# Design review: an antibody Fv against a PTS EIIA type-4 domain protein

Target, a PTS EIIA type-4 domain-containing protein from Enterobacteriaceae (possibly one domain of it): MEIMTNLLIVSHGNFASTLLETSEMFIGKSEIVKAINYMPEESPDLLYQKIEEAIKGNSNPDGVIIFCDMKGGSPANVAMKLASNNKNIKIVTGVNIPVIVEAITLAEDENVDELIQSLSKIIPNSVEII

Starting Fv: VH: QVQLVQSGAEVKKPGASVKLSCKASGFTIDDYRISWVRQAPGQGLEWMGEIFAKRGKTNYAQKFQGRVTITADTSTSTAYMELSSLRSEDTAVYYCARIVRHLVYFRHPRSVYTMDSWGQGTLVTVSS VL: DIQMTQSPSSLSASVGDKVTITCHASQGLFFLVAWYQQKPGKAPKPLIYAGSFLQSGVPSRFSGGGSGADYTLTISSLQPEDFATYYCQQSFNRLYTFGQGTKVEIK

Computed backbone of the complex, before any changes:
């Protein structure tokens, strides 16, 4: 029931919702993670409001990880603005299926700092040239 | 050497409670989930619940919800399972097991969990 | 709840036989299946994880196969120490459901 870390996925276009949907194929439907799509017609201020409302909608006070599609894009820049005012918000960019699946799995038991440390061990192995 | 050593056999009457111990050596219990699995005579394995020792967080099979309590003492590296309101059908061997996470990124998108090390089992007999 | 159904419940075989045990899940598992061996009076011992990966120290005559909701454990050439009961287990969710077991007996 209670989770340690809230999770948001924020992206240009439909990547966030599609990434979540695909990740749920591997772990089942999840209610602990939300996806926010940033569409071309939306302003950064509207995106800021959507992220802020999604954070408030979770009752868990232990922290938030915001997963963004790419460094330097509006989702990441807006998330960094939110994080500058709240030490309990952490940001991960350039995300993929292994990272999201592991984050959802671990969020039940790990606070933000612990989860970031766990993900730091996973991320280097989530993409490889064969 | 990873090892789980369980407390000795118990004989109980219906309605009583039993508390079993599972002492870990060769690893830090804090970093793992410890599972409890029972096996009635001539029957299969039945998962009862688990504890994540670092947080004291438990997860129970629905069948045992309300009767089972799993705890851990990280200072002594020991997990405990208490089963209350015992009935004759609770007669079984009770195992503790360590759950290990396997990282198989190139073959599977997420970690896989298995019970890699098991205790020797504790027979609990419930009889009038 | 994910249901796990093994077949057969028991089988008789001779040393050197190829043995195949099947496990059917009530939903697809994406290879999140483990297999365990249990000898009488002993704790279970892991054999296979993630559908097909051998646990360290397990002989290569053991193999895992299958996909979707249907998984197999195969012993390519049965040895005397392989007469035991075998269990599949789903790890798709943290409610770890075991199959009912398959007893492999000497013929």
């Amino acid at each position: 029931m209670e989770i340690m870390t809230n999770l948001l996925i924020v992206s240009h276009g439909n990547f966030a919702s599609t990434l979540l949907e695909t990740s749920e194929m591997f772990i089942g439907k999840s209610e602990i993670v939300k996806a926010i799509n940033y569409m071309p017609e939306e302003s950064p201020d509207l995106l800021y409001q959507k992220i802020e409302e999604a954070i408030k909608g979770n009752s868990n006070p232990d922290g938030v990880i915001i997963f963004c599609d790419m460094k330097g894009g509006s989702p990441a820049n807006v998330a960094m603005k939110l994080a500058s005012n709240n030490k309990n918000i952490k940001i991960v960019t350039g995300v993929n299926i292994p990272v999201i699946v592991e984050a959802i799995t671990l969020a039940e038991d790990e606070n933000v700092d612990e989860l970031i440390q766990s993900l730091s061990k996973i991320i280097p192995n989530s993409v490889e040239i064969i | 050497q990873v090892q789980l050593v369980q407390s000795g056999a118990e004989v109980k009457k219906p309605g009583a409670s039993v508390k079993l111990s599972c002492k870990a050596s060769g690893f830090t219990i804090d970093d793992y989930r410890i599972s409890w699995v029972r096996q009635a005579p001539g029957q299969g394995l039945e998962w009862m619940g688990e504890i994540f020792a670092k947080r004291g967080k438990t997860n129970y099979a629905q069948k045992f919800q309300g009767r089972v309590t799993i705890t851990a003492d990280t200072s002594t590296s020991t997990a405990y399972m208490e089963l209350s309101s015992l009935r004759s059908e609770d007669t079984a061997v009770y195992y503790c097991a360590r759950i290990v996470r396997h990282l198989v990124y190139f073959r599977h998108p997420r970690s896989v969990y298995t019970m890699d090390s098991w205790g020797q089992g504790t027979l609990v007999t419930v009889s009038s | 709840d994910i249901q796990m159904t093994q077949s057969p419940s028991s089988l008789s075989a001779s040393v050197g036989d190829k043995v195949t045990i099947t496990c059917h899940a009530s939903q697809g598992l994406f290879f999140l299946v483990a297999w365990y061996q249990q000898k009488p009076g002993k704790a279970p011992k892991p054999l296979i994880y993630a559908g097909s990966f051998l646990q360290s120290g397990v002989p290569s005559r053991f193999s895992g196969g299958g996909s979707g909701a249907d998984y197999t454990l195969t012993i390519s050439s049965l040895q005397p120490e392989d007469f035991a009961t075998y269990y599949c287990q789903q790890s798709f969710n943290r409610l770890y459901t075991f199959g009912q077991g398959t007893k492999v007996e000497i013929k």

The site combines hydrophobic helical residues, including M25, F26, P98, V101, L106 and I122, with many acidic ones, including E102, E114 and the loop run E108, D109 and E110. Binder residues carry H: (heavy) or L: (light), and target residues have no prefix. Numbering is sequential along each chain and follows no antibody scheme.

Every structure and binding outcome here is computed, and none is measured. Each variant is built on and compared with the incumbent, the best design so far.

## 1. H:Y105F and H:P109A

If H:Y105F and H:P109A are introduced into CDR-H3, predicted binding stays about the same. The replacements remove a hydroxyl and a backbone constraint, but neither the starting Fv nor this variant can be placed reliably on the target, so there are no contacts to compare.

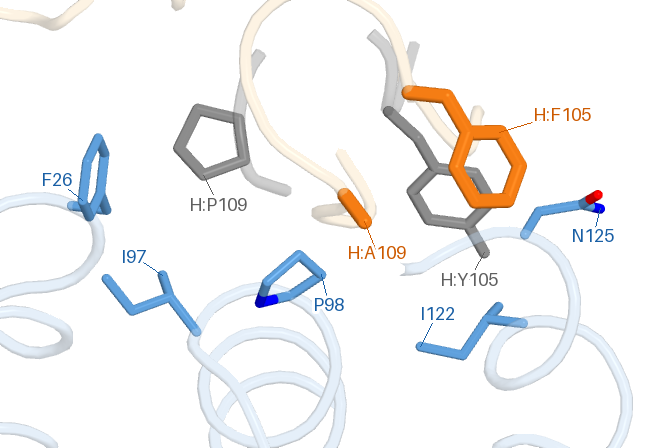
H:Y105F and H:P109A near F26, P98, I122 and N125, with old side chains gray, new ones orange and target residues blue. These views use one predicted model apiece and draw its polar contacts as dashes; the text counts only contacts that most of the models share.

## 2. H:R55K and H:Y105T

With H:R55K in CDR-H2 and H:Y105T in CDR-H3, the binder is expected to bind less tightly. One replacement keeps a positive charge and the other removes a ring. The binding mode remains uncertain, so contacts cannot explain the decline.

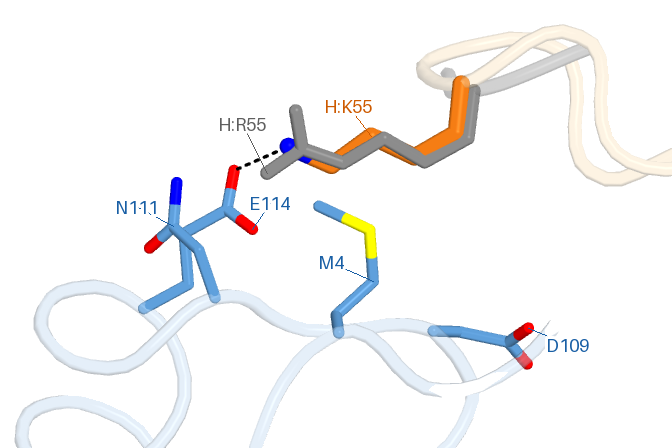
H:R55K beside M4, D109, N111 and E114.

## 3. H:S111T

Predicted affinity (H:S111T): a large improvement over the incumbent. The Fv now takes a well-defined position, in which this CDR-H3 threonine hydrogen-bonds to E102 through both backbone and side chain and rests against L106.

Serine also has a hydroxyl, so the added methyl probably helps by meeting the leucine and orienting the polar group. This variant becomes the incumbent.

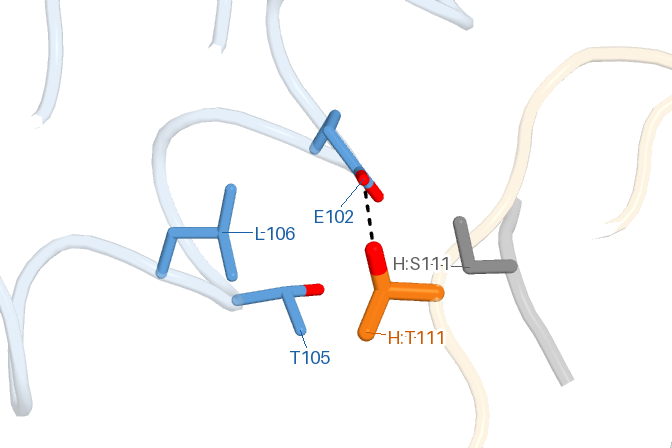
H:S111T with E102, T105 and L106.

## 4. H:R33K

If H:R33K is introduced into CDR-H1, modelled binding hardly changes. Arginine forms salt bridges with E108 and D109, whereas lysine pairs with and lies against D109 alone. L:F92 also loses its contact with M25. Either cation seems adequate beside this acidic loop, and H:R33 stays.

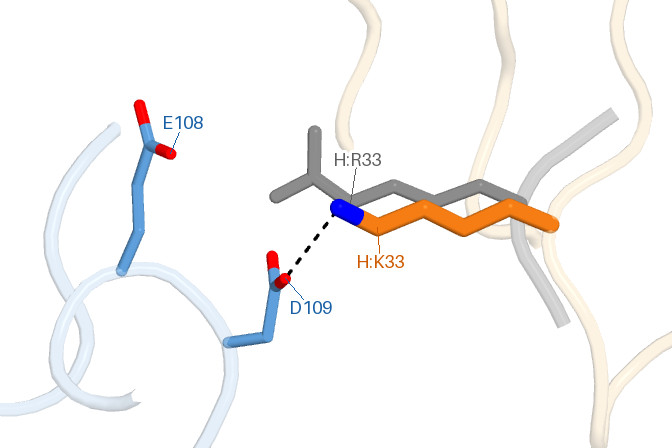
H:R33K with E108 and D109.

## 5. H:H108F and H:P109E

With H:H108F and H:P109E in CDR-H3, the binder is expected to bind more tightly. The histidine has no lasting contact, while phenylalanine settles onto P98 and V101. Glutamate preserves proline's packing against I122 and N125 and adds a hydrogen bond to N125. Nearby, H:Y105 trades packing against N125 for a hydrogen bond to E128.

Covering a nonpolar patch and adding hydrogen bonds could both help, and their contributions cannot be separated. Both replacements carry forward.

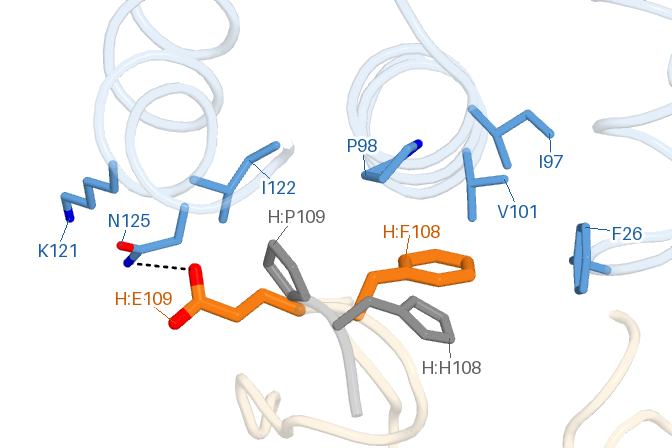
H:H108F and H:P109E among P98, V101, I122 and N125.

## 6. H:F52W and H:L103D

Predicted affinity (H:F52W with H:L103D): a steep decline from the incumbent. Originally, H:F52 in CDR-H2 lies against D109 and H:L103 in CDR-H3 against I122. The variant has no dependable placement. Tryptophan may crowd its position, and aspartate is a poor partner for isoleucine, but either or both could be responsible.

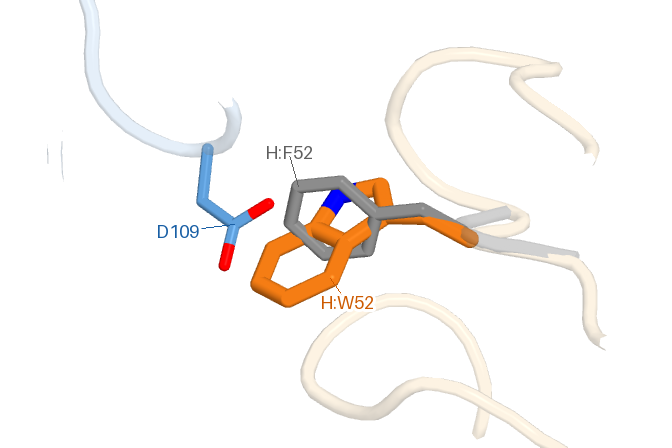
H:F52W beside D109.

## 7. H:Y113I

If H:Y113I is introduced into CDR-H3, binding is predicted to weaken greatly. Tyrosine hydrogen-bonds to D109, while isoleucine makes no sustained contact. A new salt bridge from H:K57 to E108 does not compensate. The position probably benefits from tyrosine's ring and polar tip, which reach target surface that the shorter, branched side chain misses.

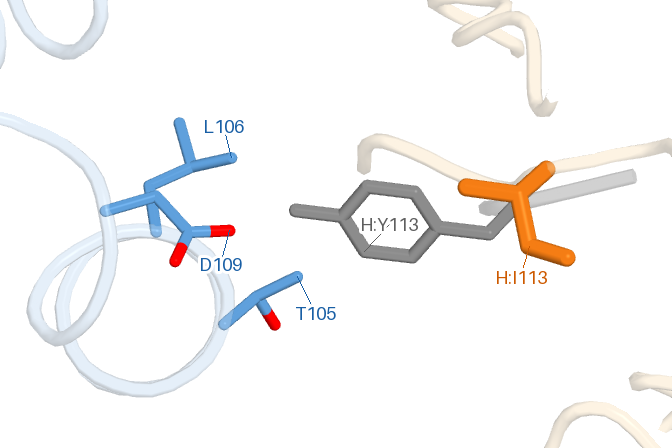
H:Y113I near T105, L106 and D109.

## 8. H:R55G

With H:R55G, the binder is expected to bind about as tightly as the incumbent. Glycine gives up the salt bridge to E114, and neighbouring H:K57 comes to rest on E108. The salt bridge may be worth little, or the new contact may offset its loss. The replacement is not kept.

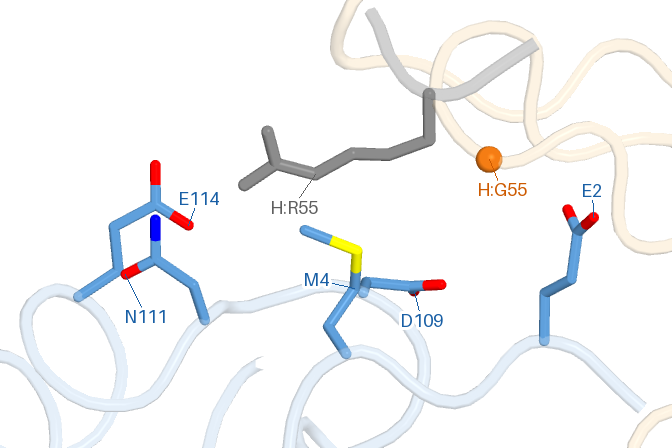
H:R55G with E2, M4, D109, N111 and E114.

## 9. L:F30M

Predicted affinity (L:F30M): no real departure from the incumbent. Both side chains at this CDR-L1 position sit against F26, although the variant loses the contact between H:R101 and L106. A flexible hydrophobic chain apparently serves about as well as the ring. L:F30 remains.

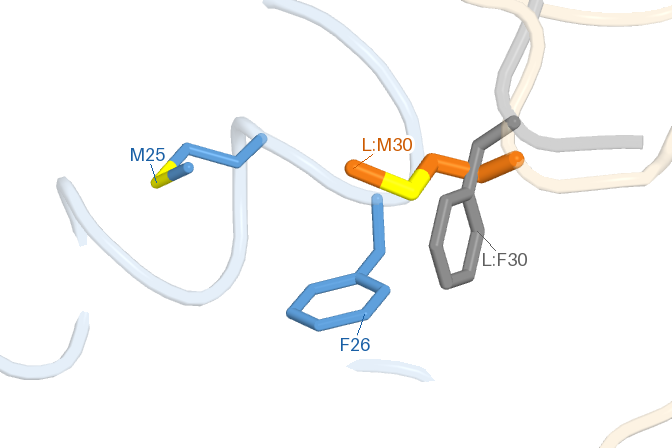
L:F30M beside M25 and F26.

## 10. H:E109S and L:G51A

If H:E109S and L:G51A are introduced, predicted binding weakens sharply. Serine only grazes P98, E102 and N125, losing glutamate's packing and its hydrogen bond to N125. H:Y105 loses its bond to E128, H:F108 leaves V101 and L:F92 leaves G28, while H:R110 gains contact with V101 and a salt bridge to E102.

This suggests that the shorter side chain lets CDR-H3 rearrange. Neither L:G51 nor L:A51 in CDR-L2 holds a target contact, but an indirect effect there remains possible.

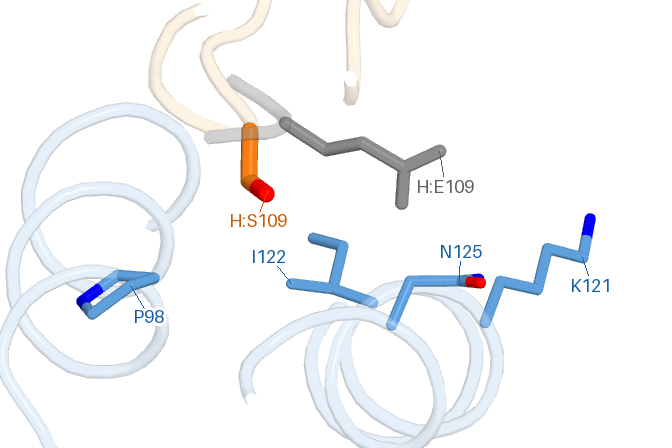
H:E109S near P98, K121, I122 and N125.

## 11. H:F52W and H:F108R

With H:F52W and H:F108R, the binder is expected to bind far less tightly. The incumbent places H:F52 against D109 and H:F108 on P98 and V101, whereas the variant yields no trustworthy complex. Arginine plausibly suits that nonpolar patch poorly. However, H:F52W also appears in variant 6, so it could account for both declines.

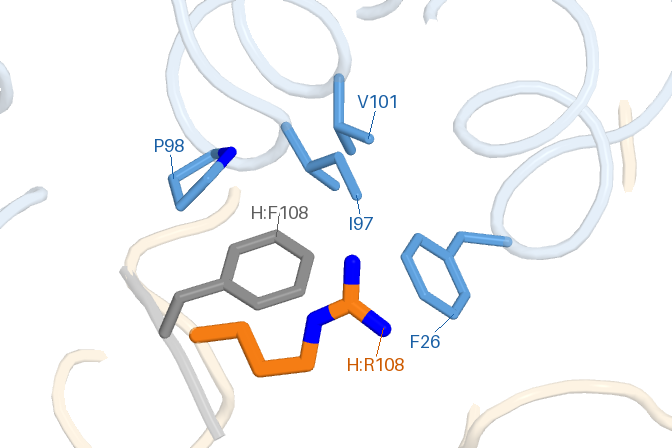
H:F108R with F26, I97, P98 and V101.

## 12. H:R55Y and H:K57N

Predicted affinity (H:R55Y with H:K57N): an improvement over the incumbent. In place of arginine's salt bridge to E114, tyrosine packs against M4 and D109 and hydrogen-bonds to N111 and E114. Asparagine keeps lysine's contact with E2 and adds hydrogen bonds to D109 and the E108 backbone.

Around them, H:R33 gains packing against D109, H:N59 bonds to E108, and H:Y113 shifts its hydrogen bond from D109 to the T105 backbone. Two positive charges disappear beside an acidic surface, which suggests that close fit matters more than charge in this part of CDR-H2. The pair carries forward and shares the credit.

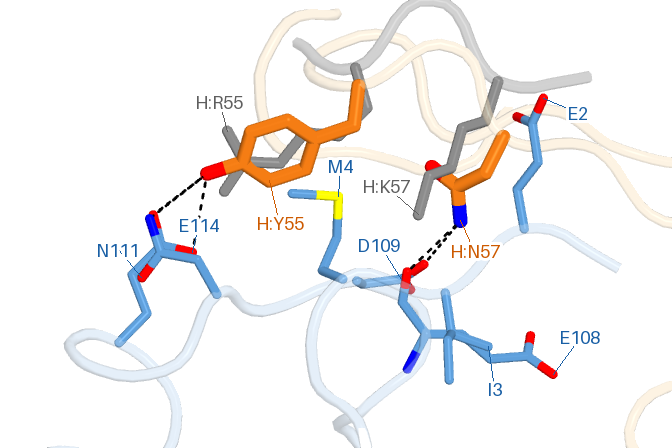
H:R55Y and H:K57N among E2, M4, E108, D109, N111 and E114.

## 13. H:R101N and H:H102K

If H:R101N and H:H102K are introduced into CDR-H3, computed binding weakens severely. In the incumbent, H:R101 lies along L106 and forms salt bridges with D109 and E110, while H:H102 has no regular target partner. The variant cannot be positioned with confidence. Losing arginine's reach and charge is the likelier cause, though the pairing leaves this unproven.

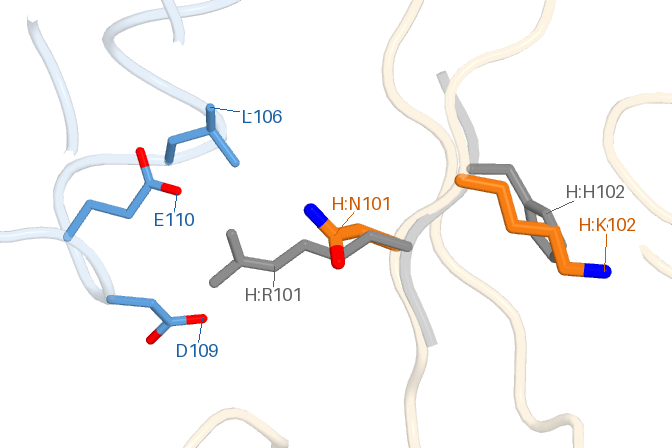
H:R101N and H:H102K overlaid on the incumbent's pose, near L106, D109 and E110.

## 14. H:V112I

With H:V112I, the binder is expected to bind about as tightly as before. Neither residue at this CDR-H3 position engages the target consistently, and the loop seems to accommodate the extra carbon. The incumbent stands.

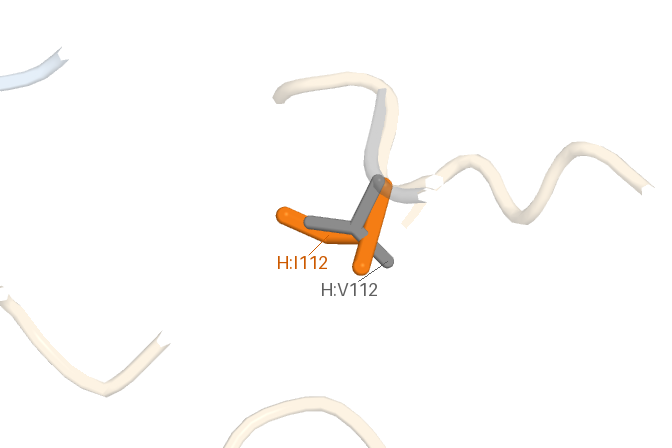
H:V112I, with no target residue close enough to draw.

## 15. H:R110L and H:Y113K

Predicted affinity (H:R110L with H:Y113K): a decline from the incumbent. Leucine loses arginine's hydrogen bond to the F26 backbone and merely brushes E102. Lysine exchanges tyrosine's packing and hydrogen bond at T105 for salt bridges to E108 and D109.

H:R33 gains contacts with E108, as does L:L32 with I27, but H:Y55 and H:N57 lose contacts with D109, and H:N59 its bond to E108. The lysine may compete with CDR-H2 for the same acids, although H:R110L could also explain the loss.

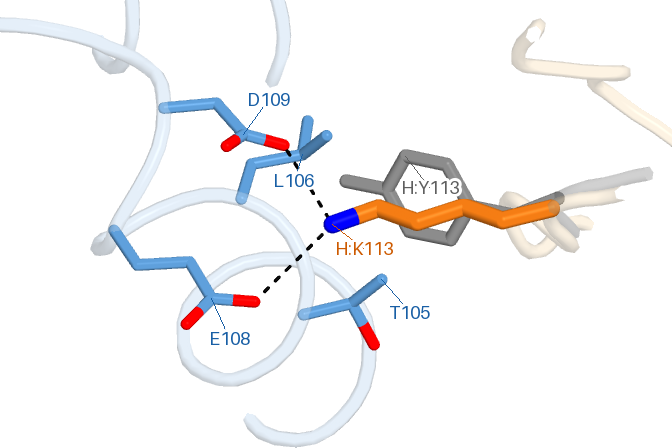
H:Y113K with T105, L106, E108 and D109.

## 16. H:Y55R and H:R107E

If H:Y55R and H:R107E are introduced, binding is predicted to weaken greatly. The restored arginine touches M4 and pairs with E114, but lacks tyrosine's contacts with D109 and N111. In CDR-H3, H:R107 only skims E128, and its replacement only skims F26. H:Y105 loses its hold on E128, while H:F108 gains I97.

The reversion may undo part of variant 12's gain, and the added negative charge may push CDR-H3 away from E128. Neither effect is isolated.

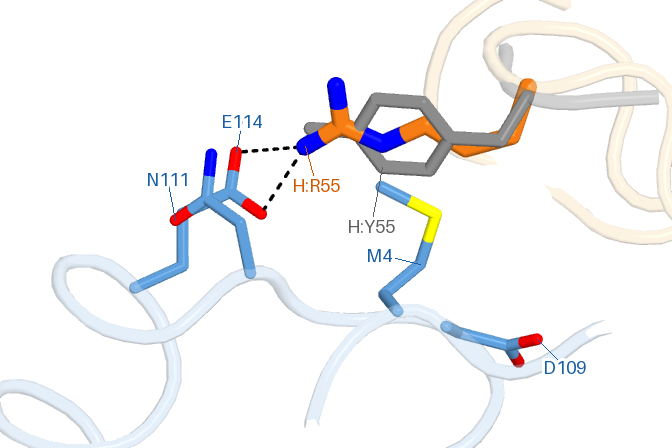
H:Y55R beside M4, D109, N111 and E114.

## 17. L:F30L and L:F92Y

With L:F30L and L:F92Y, the binder is expected to bind much less tightly. In the incumbent, L:F30 covers M25 and F26, and L:F92 in CDR-L3 spans M25 through G28. No reliable binding mode emerges for the variant. The earlier tolerance of L:F30M casts suspicion on burying tyrosine's hydroxyl, but branched leucine need not fit where methionine does.

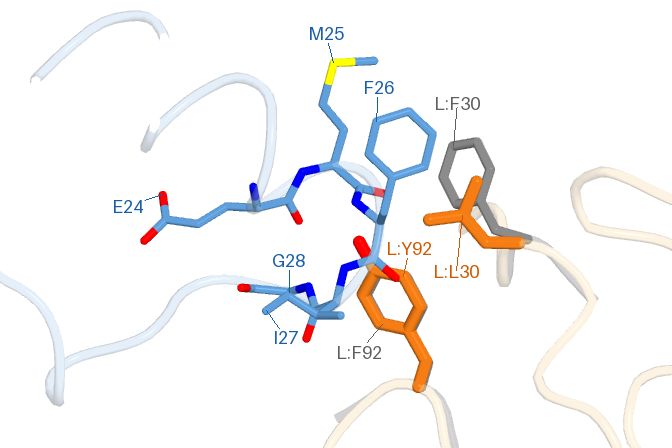
L:F30L and L:F92Y overlaid on the incumbent's pose, beside E24 through G28.

## The best design and what the target favors

Variant 12 is the best design overall, with predicted binding far better than the start and a confidently modelled interface. It carries H:R55Y, H:K57N, H:H108F, H:P109E and H:S111T.

Final Fv: VH: QVQLVQSGAEVKKPGASVKLSCKASGFTIDDYRISWVRQAPGQGLEWMGEIFAKYGNTNYAQKFQGRVTITADTSTSTAYMELSSLRSEDTAVYYCARIVRHLVYFRFERTVYTMDSWGQGTLVTVSS VL: DIQMTQSPSSLSASVGDKVTITCHASQGLFFLVAWYQQKPGKAPKPLIYAGSFLQSGVPSRFSGGGSGADYTLTISSLQPEDFATYYCQQSFNRLYTFGQGTKVEIK

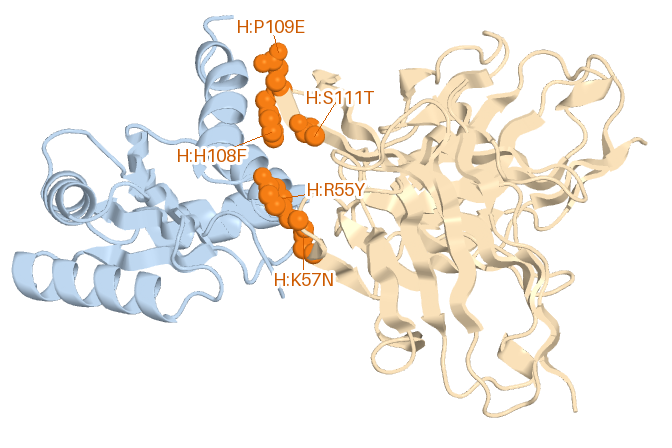
The final complex, with the target pale blue, the binder pale orange and side chains that differ from the start as orange spheres.

The predictions favor a CDR-H3 that combines packing with hydrogen bonds. Single replacements give the clearest support to threonine at H:111, facing E102 and L106, and tyrosine at H:113, facing T105. Paired replacements support a hydrophobic ring at H:108 over P98 and V101, and a long polar side chain at H:109 reaching I122 and N125.

At the acidic loop, the favored design has cations at H:33, where arginine and lysine are comparable, and at H:101, alongside neutral hydrogen-bonding residues at H:55 and H:57. Nonpolar side chains complete the interface, with H:L103 on I122 and L:F30 and L:F92 around M25 and F26.

The predictions argue against a short aliphatic residue at H:113. Less certainly, because the evidence comes from pairs, they disfavor tryptophan at H:52, charge at H:103 or H:108, an acid at H:107, shorter side chains at H:101, H:109 or H:110, and a hydroxyl at L:92. Although the site is acidic, extra salt bridges are no assurance of tighter predicted binding.